Editing an antibody Fv against a GatB/YqeY domain-containing protein

The target, a GatB/YqeY domain-containing protein from an Armatimonadota bacterium, or possibly one domain of it: MSIYSQIQADMVAALKARDSERRAALSFLFSELKAVAVEKGDRTDLPDTDATSVLQKQKKSLDETLKSAEDGNREDLATKTRYEIALIGEYLPQAPSEQEVDAVVRAVIADMNATSMRDMGKVMAEVSHRLAGVDKSVLSGVVKKLLA

The starting antibody Fv: VH: DVQLQESGPSLVKPSQTLSLTCSVTGDSITRRAWSWIRKFPGNRLEYMGYVNIIGQGSYNPSLKSRISITRDTSKNQYYLDLNSVTTEDTATYYCANRSLEYWGQGTLVTVSA VL: DIVLTQSPATLSVTPGNSVSLSCRASQSIRKLLHWYQQKSHESPRLLIKFATESMSGIPSRFSGSGSGTDFTLSINSVETEDFGMYFCQQTDVYTYTFGGGTKLEIK

The predicted pose of the binder on its target:
């Protein structure tokens, strides 16, 4: 079952269980997934790679909201945001460690015989594909460091 | 009520694979991510990893070459496989959901020749 | 890895007195710190999540505080059922880690 279909099913189950907080959070996540599915021309499903990207983008936005809420001492907002971040984590694998990222980037550089910043584009394309769960700004930083 | 129960051998020889089962009742395992935790002699706890809602495993890097966490949705069970065990893998093993709100009773596994 | 240091290692208390248990992180983990109780021959029990949020059914004498690197679990008027091990856990940084524990024992 896809992430898209699972979130839709879990939203229905939360409604049946009268879990309004969970249902509201899942409804928002599903609306984000559906917007991307519509954009790609398939209103009924979304590939897991695309769904993962949507969830990771939403998690990043929620991390920023959480930082703002904590800095502003808005504990009700912070509590809600932590719940939402934890919920997204149920659908995502653990992010790779810095050591795992470094190892993959080194392997791609070696496989492509990349030697300079001229090779940045092709290295980034392959690294992004192998490490789909990692923020591209983090990947680009590691690639720049190892190509410099 | 969600309930978890570990099962498997209590004694494993070095170099063998430790294989444990967690049986879940009161919820479908497709609705949550599920984890394994172990407690060593001396009260040190280690988070071993989890399997997410769609069946993907994520592992502690210190175990990554030896560990596999999988599930069987038709049996409502998920599994720990830990390869090439040594006496240092002797611990009480717990299954739990990812947020560690629900825990099994724990099962002591001793690795000894 | 994030190291969580719990102190004291053992805390002896007479029932009715109040205690505070410390957990210190090697770097900021914001409020992504959780407290567990484990009594003899039992599984761990989640008491407090996100530093301050009590789980349903946890007695009000338990409370959590702190953020960043310094966290405290407070138990007001300790009862005999409270004796056991207490662990903190962080979930901010891959890999999730636990503290070494504090044993709460009767004086």
């Amino acid at each position: 079952m896809s992430i898209y279909s699972q979130i839709q099913a879990d939203m229905v189950a939360a409604l049946k269980a009268r879990d309004s907080e969970r249902r509201a959070a899942l409804s928002f996540l599903f609306s984000e997934l559906k917007a991307v599915a519509v954009e790609k021309g398939d209103r009924t499903d979304l590939p897991d790679t695309d769904a993962t990207s949507v969830l990771q983008k939403q998690k990043k936005s929620l991390d920023e909201t959480l930082k703002s809420a904590e800095d502003g001492n808005r504990e009700d907002l912070a509590t809600k945001t932590r719940y939402e971040i934890a919920l997204i984590g149920e659908y995502l694998p653990q992010a790779p460690s810095e050591q795992e990222v470094d190892a993959v980037v080194r392997a791609v550089i070696a496989d492509m015989n990349a030697t300079s910043m001229r090779d940045m584009g092709k290295v980034m394309a392959e690294v992004s594909h192998r490490l789909a769960g990692v923020d591209k700004s983090v990947l680009s930083g590691v690639v720049k460091k190892l190509l410099a | 009520d969600v309930q978890l129960q570990e099962s498997g051998p209590s004694l494993v020889k070095p170099s063998q694979t430790l294989s444990l089962t967690c049986s879940v009742t009161g919820d479908s395992i497709t609705r949550r991510a599920w984890s394994w935790i172990r407690k060593f002699p001396g009260n040190r706890l280690e988070y071993m990893g989890y399997v997410n809602i769609i069946g993907q495993g994520s592992y502690n890097p210190s175990l990554k070459s030896r560990i596999s966490i999988t599930r069987d949705t038709s049996k409502n069970q998920y599994y720990l496989d830990l390869n090439s065990v040594t006496t240092e893998d002797t611990a009480t093993y717990y299954c739990a959901n990812r947020s560690l709100e629900y825990w099994g009773q724990g099962t002591l596994v001793t690795v000894s020749a | 890895d994030i190291v969580l240091t719990q102190s004291p290692a053992t805390l002896s208390v007479t029932p009715g007195n109040s205690v505070s248990l410390s957990c210190r992180a090697s770097q900021s983990i914001r409020k992504l710190l959780h407290w567990y109780q484990q009594k003899s021959h039992e599984s761990p029990r989640l008491l407090i999540k996100f530093a301050t949020e009590s789980m349903s059914g946890i007695p009000s004498r338990f409370s959590g505080s702190g953020s960043g690197t310094d966290f405290t679990l407070s138990i007001n008027s300790v009862e005999t059922e409270d004796f056991g091990m207490y662990f903190c856990q962080q979930t901010d940084v891959y890999t999730y880690t636990f503290g070494g524990g504090t044993k709460l024992e009767i004086k």

Binder residues carry H: or L: for the heavy or light chain, and target residues have no prefix. Numbering runs sequentially along each chain. Every structure and outcome here is a prediction, with no laboratory measurement behind it.

The site spans helical surfaces and the loop from Leu92 to Gln94. In the starting model, H:Ala33 and H:Ile53 hydrogen-bond to Glu90, H:Arg98 forms a salt bridge with it, and H:Tyr50 and H:Ser58 bond to the loop's backbone. L:Tyr94 rests against Gln94, while L:Phe50 and L:Glu53 meet Arg82. Each variant is compared with the parent, meaning the best design so far.

1. H:S99H comes out far behind in the prediction. H:Ser99, in CDR-H3, has no lasting contact with the target, and the histidine variant cannot be placed reliably. The larger ring may not fit these surroundings, though no contact confirms that. Serine stays.

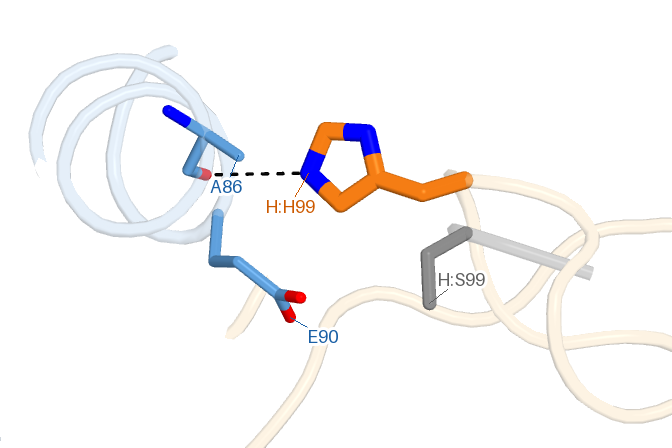
H:S99H near Ala86 and Glu90, with the old side chain gray, the new one orange and target residues blue. Here and below, any dashes link polar atoms that lie close in one sampled model; the text follows the consensus of the predictions, so the two can differ.

2. With H:I53L/L:V93E, computed binding goes down sharply. H:Ile53 in CDR-H2 lies against Gln6, Glu90 and Tyr91, whereas L:Val93 in CDR-L3 makes no regular contact. The variant's placement is uncertain. Moving the branch point of a well-packed side chain could spoil its fit, but the added negative charge may also matter. Neither edit is kept.

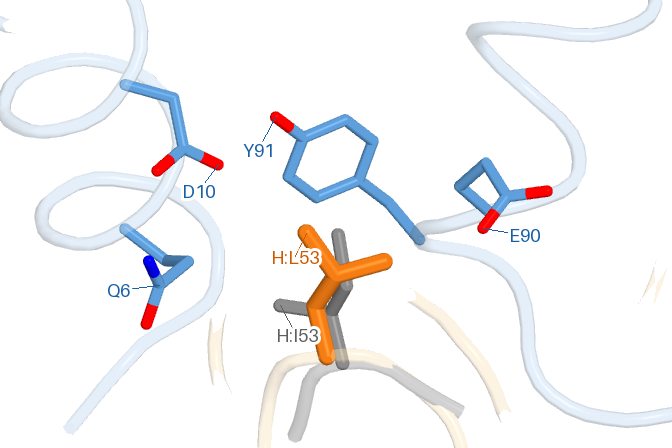
H:I53L with Gln6, Asp10, Glu90 and Tyr91.

3. H:R31Y falls far behind the parent in the prediction and is dropped. H:Arg31 in CDR-H1 forms a salt bridge with Asp10, which a neutral tyrosine cannot reproduce. That loss, or the ring's rigid bulk, may be why no dependable binding geometry emerges.

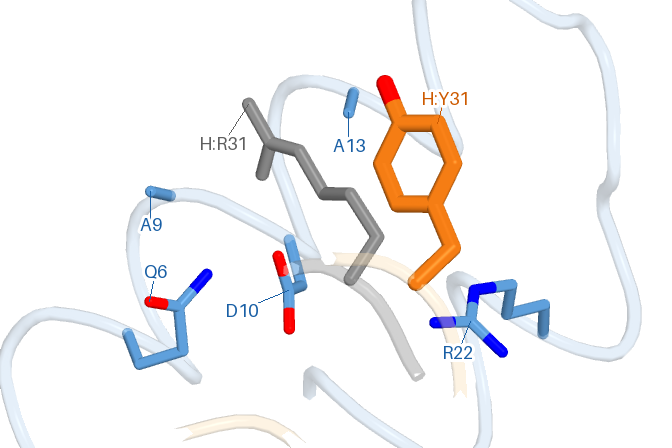
H:R31Y with Gln6, Asp10, Ala13 and Arg22.

4. Computed binding goes up with H:I54P, which becomes the parent. Isoleucine at this CDR-H2 position contacts Ile3; proline keeps that contact and adds Tyr91. Its compact nonpolar ring plausibly suits this hydrophobic patch and may steady the loop by restricting the backbone. The gain comes although H:Arg98 loses its hydrogen bond to the Ala86 backbone.

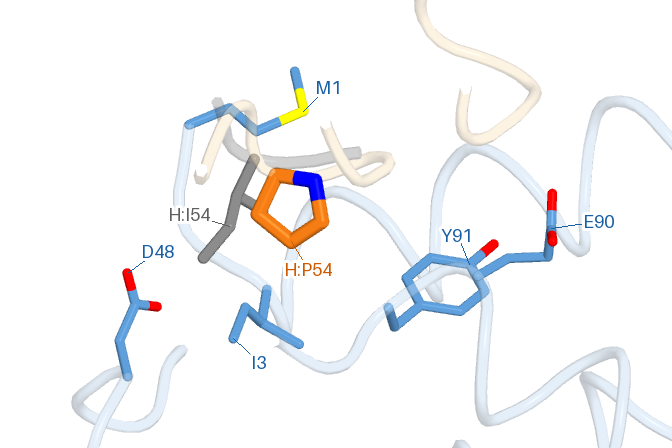
H:I54P with Ile3, Glu90 and Tyr91.

5. H:Q56R sends computed binding steeply down. H:Gln56 in CDR-H2 only grazes Tyr91 and Pro93, and with arginine the complex is poorly defined. A longer, charged side chain may be awkward beside these uncharged rings, but such light contacts explain little. Glutamine remains.

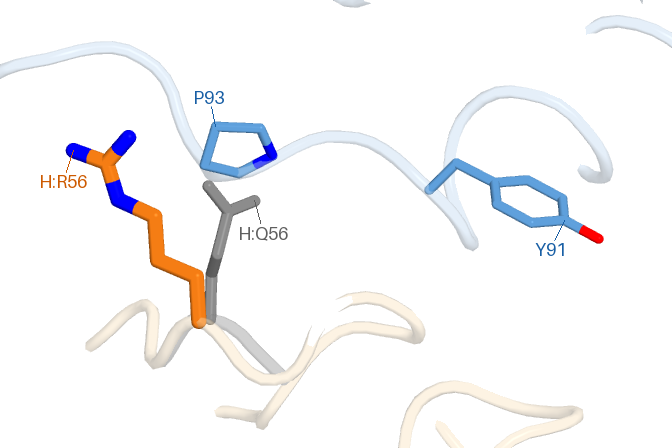
H:Q56R beside Tyr91 and Pro93.

6. The prediction puts H:R31P/L:Y94R far behind. In this parent, H:Arg31 sits near the similarly charged Arg22, and L:Tyr94 in CDR-L3 leans on Gln94. Proline removes a possible repulsion but may distort CDR-H1, while arginine replaces an aromatic surface with a flexible charge. The variant has no trustworthy placement, the effects cannot be separated here, and both edits are dropped.

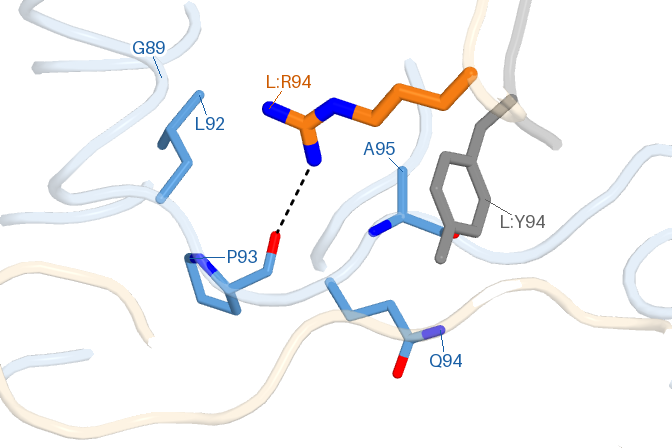
L:Y94R with Leu92, Pro93, Gln94 and Ala95.

7. For H:R32S/H:P54I, computed binding goes far down, so the parent stands. H:Arg32 in CDR-H1 only brushes Glu90, and H:Pro54 contacts Ile3 and Tyr91; their replacements' contacts are unresolved. Restoring isoleucine presumably gives back the earlier gain. Since the starting design forms a defined complex with that isoleucine, losing H:Arg32 probably costs something too.

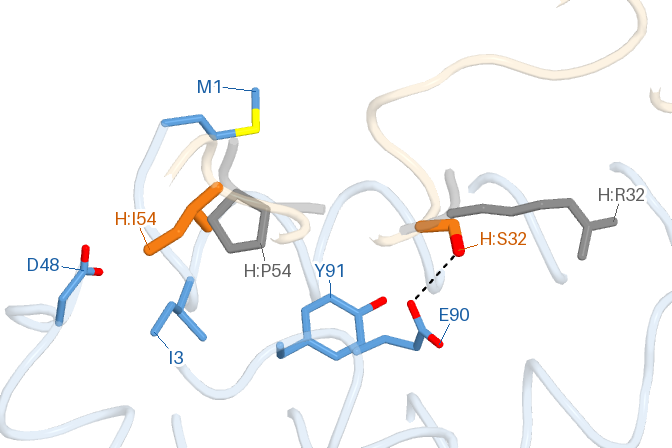
H:R32S/H:P54I with Ile3, Glu90 and Tyr91.

8. H:R98K/H:S99H comes out ahead in the prediction, and both CDR-H3 edits are carried forward. H:Arg98 presses against Gly89 and Glu90 and forms a salt bridge with the latter, whereas lysine only skims them. H:His99 now lies against Ala86 and Glu90, where serine offered no lasting contact. Histidine alone fared badly in variant 1, so the smaller lysine may make room for its ring. However, H:Pro54 has also arrived since then, and lysine is not tested alone.

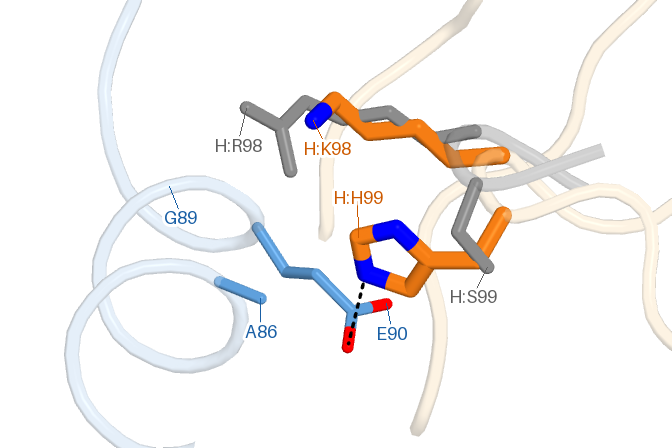
H:R98K/H:S99H with Ala86, Gly89 and Glu90.

9. Computed binding drops a long way with H:I53P/L:Y96R, and neither edit is kept. Besides its side-chain contacts, H:Ile53 shares a backbone-to-backbone hydrogen bond with Glu90. Proline has no amide hydrogen and constrains the backbone, so it could disrupt that bond. L:Tyr96 in CDR-L3 has no regular target contact, though arginine there might disturb the Fv itself. The complex is too uncertain to tell.

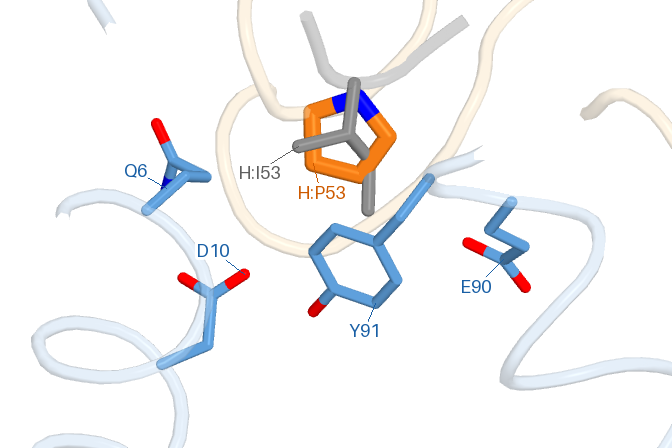
H:I53P with Gln6, Asp10, Glu90 and Tyr91.

10. H:P54F/H:Q56L lands far behind in the prediction and is discarded. It replaces the proline nestled against Ile3 and Tyr91 and the glutamine at the edge of Tyr91 and Pro93, leaving no convincing docked arrangement. Phenylalanine may be too large despite being hydrophobic, or leucine may remove a useful polar group.

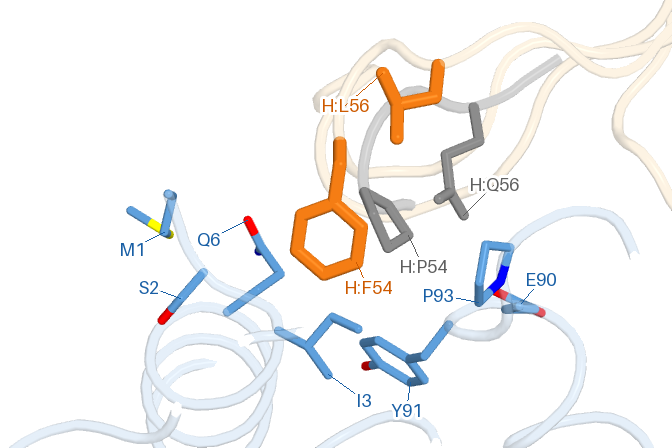
H:P54F/H:Q56L with Ile3, Gln6, Tyr91 and Pro93.

11. With H:I29V/H:T30S/L:L32D, computed binding goes up, and all three edits enter the parent. H:Thr30 lightly touches Gln6, while serine there has no persistent contact. Neither H:29 nor L:32 steadily engages the target before or after, so the contacts do not explain the gain. Smaller side chains might relax CDR-H1, or aspartate might offset the positive charges in CDR-L1.

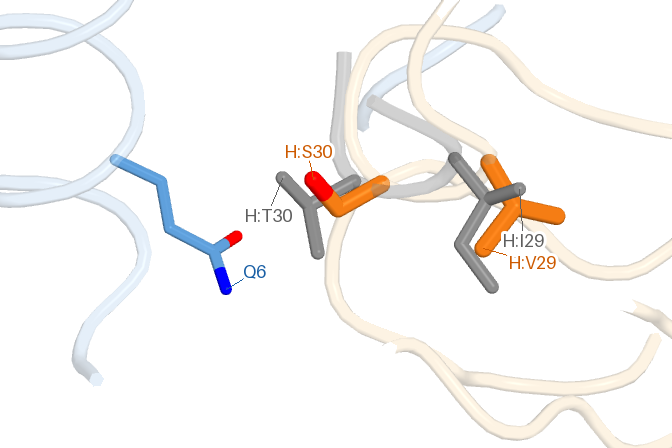
H:I29V/H:T30S with Gln6.

12. L:F50M comes out far behind in the prediction, and phenylalanine stays. Both side chains contact Arg82 from CDR-L2, but with methionine L:Glu53 loses its hydrogen bond to Thr79. Like charges also draw together, H:Arg31 with Arg22 and L:Arg30 with Lys59, although L:Arg30 gains a salt bridge to Asp63. A flat aromatic ring is a good partner for arginine and may hold the interface in register better than a flexible chain.

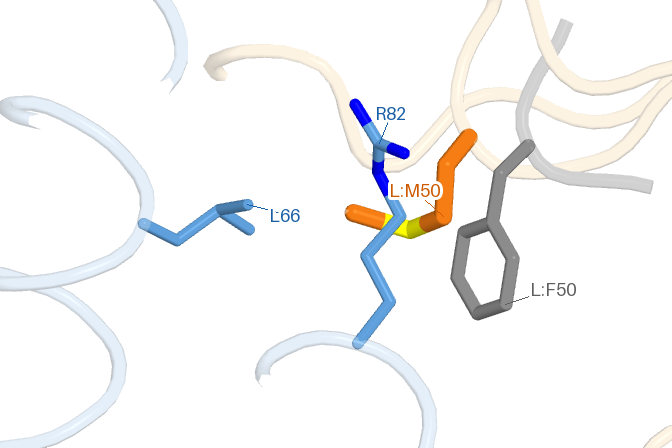
L:F50M with Leu66 and Arg82.

13. H:P54S takes computed binding sharply down. Serine still touches Ile3 but loses Tyr91, and nearby H:Asn52 no longer hydrogen-bonds to the Leu92 backbone. This suggests that proline supplies both nonpolar surface and a loop shape that positions its neighbors. It is retained.

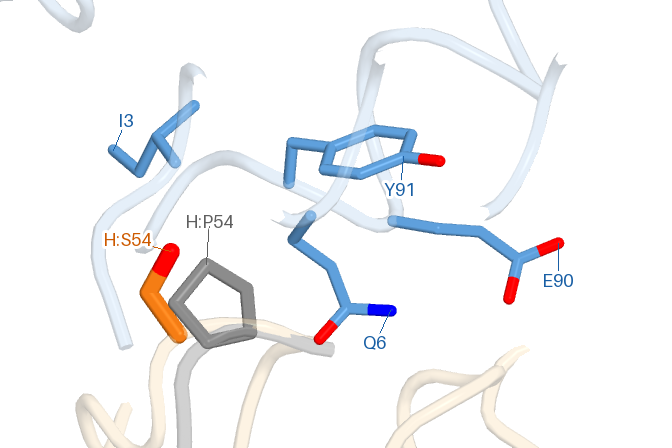
H:P54S with Ile3, Gln6, Glu90 and Tyr91.

14. L:T95P comes out about level in the prediction. Neither residue at this CDR-L3 position makes a steady target contact. A salt bridge appears elsewhere, between L:Arg30 and Glu70, without evident benefit, perhaps because water competes for such charges. The parent keeps threonine.

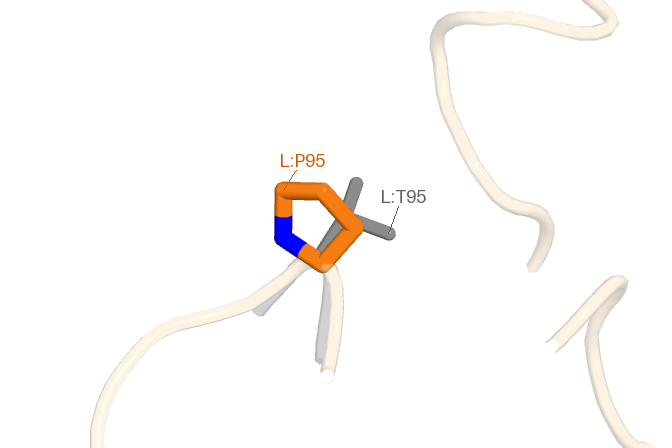
L:T95P, with no target residue close enough to be drawn.

15. Computed binding is essentially unchanged by L:Y94R, which is not adopted. Arginine preserves tyrosine's contact with Gln94, adds a hydrogen bond to it, and reaches Glu100 to form a salt bridge. The cost of ordering and desolvating arginine may cancel these gains. Its tolerance here points toward H:R31P as the trouble in variant 6, although the parents differ.

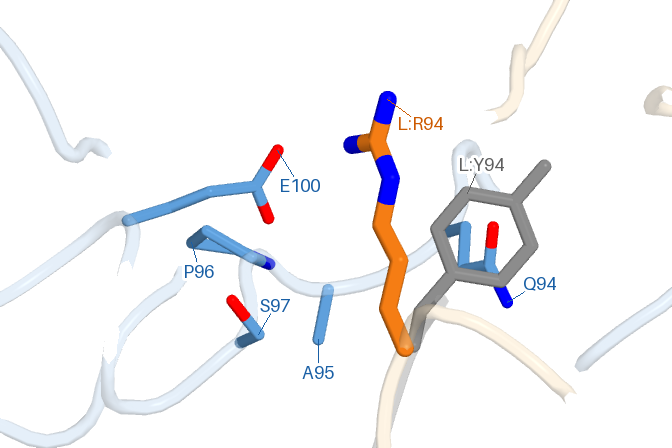
L:Y94R with Gln94, Pro96 and Glu100.

16. L:K31R runs roughly even with the parent in the prediction. L:Lys31 in CDR-L1 lies near the positive Arg82. Arginine adds contact with Glu70 and a salt bridge to Glu75 but remains close to Arg82, so the possible repulsion persists. The new contacts apparently add little, and lysine stays.

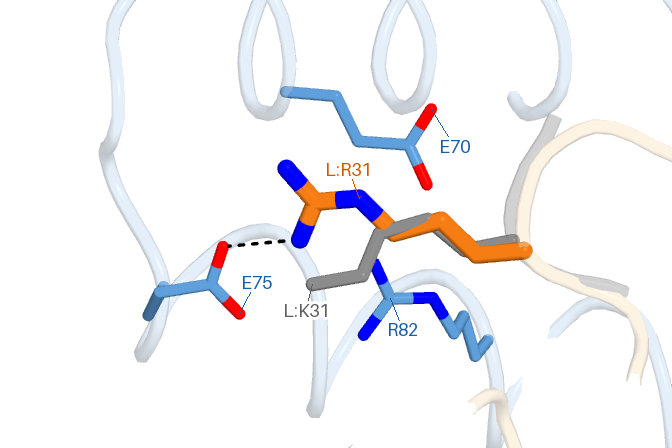
L:K31R with Glu70, Glu75 and Arg82.

17. With L:Y94F, computed binding holds about steady. Phenylalanine rests against Gln94 as tyrosine does, and H:Gln56 settles against Pro93. The tyrosine hydroxyl therefore seems dispensable, but removing it brings no clear advantage, and the parent is unchanged.

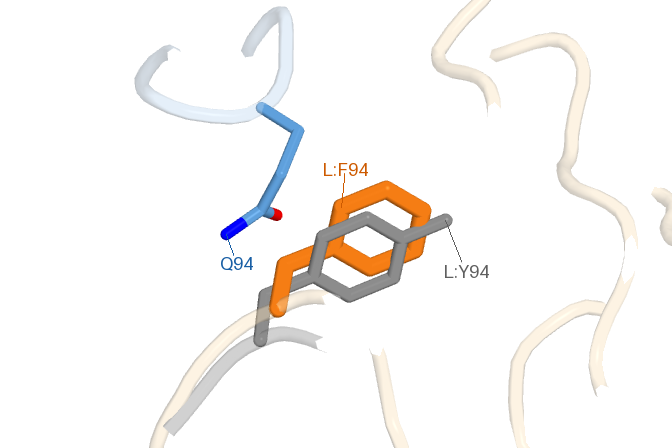
L:Y94F beside Gln94.

The best design is variant 11, which carries H:I29V/H:T30S/H:I54P/H:R98K/H:S99H/L:L32D. It comes out far ahead of the start in the prediction, and its interface is modelled with moderate confidence.

Its sequence: VH: DVQLQESGPSLVKPSQTLSLTCSVTGDSVSRRAWSWIRKFPGNRLEYMGYVNIPGQGSYNPSLKSRISITRDTSKNQYYLDLNSVTTEDTATYYCANKHLEYWGQGTLVTVSA VL: DIVLTQSPATLSVTPGNSVSLSCRASQSIRKDLHWYQQKSHESPRLLIKFATESMSGIPSRFSGSGSGTDFTLSINSVETEDFGMYFCQQTDVYTYTFGGGTKLEIK

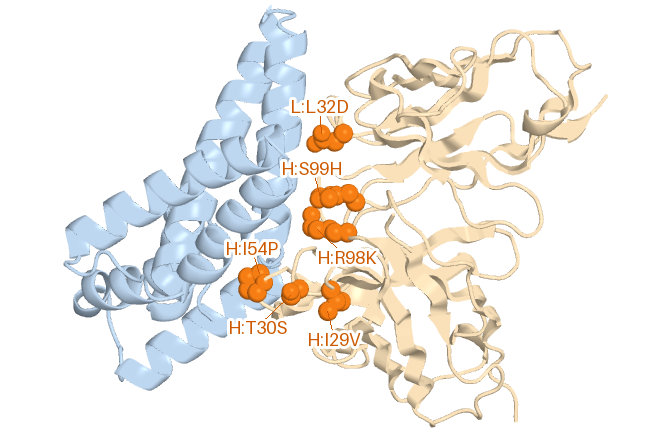
The final complex, with the target pale blue, the binder pale orange and side chains that differ from the start as orange spheres.

Against this target, the predictions favor a heavy chain that grips the stretch from Glu90 to Gln94. The backbones of H:Ala33 and H:Ile53 bond to Glu90, while the polar groups of H:Tyr50, H:Asn52 and H:Ser58 bond to the target loop's backbone. Isoleucine at H:53 and a compact, rigid proline at H:54 cover the patch formed by Ile3 and Tyr91. Histidine at H:99, against Ala86 and Glu90, is favored when accompanied by lysine at H:98.

On the light chain, the predictions favor aromatic L:Phe50 and acidic L:Glu53 around Arg82, while L:94 accepts tyrosine, phenylalanine or arginine against Gln94. H:Val29, H:Ser30 and L:Asp32 are supported only as a set. The results argue against tyrosine at H:31, serine at H:54, arginine at H:56 and methionine at L:50, and, less directly, against changing H:Arg32 or H:Ile53. Extra salt bridges at the rim bring no clear computed gain, so close fit at the center appears to matter more.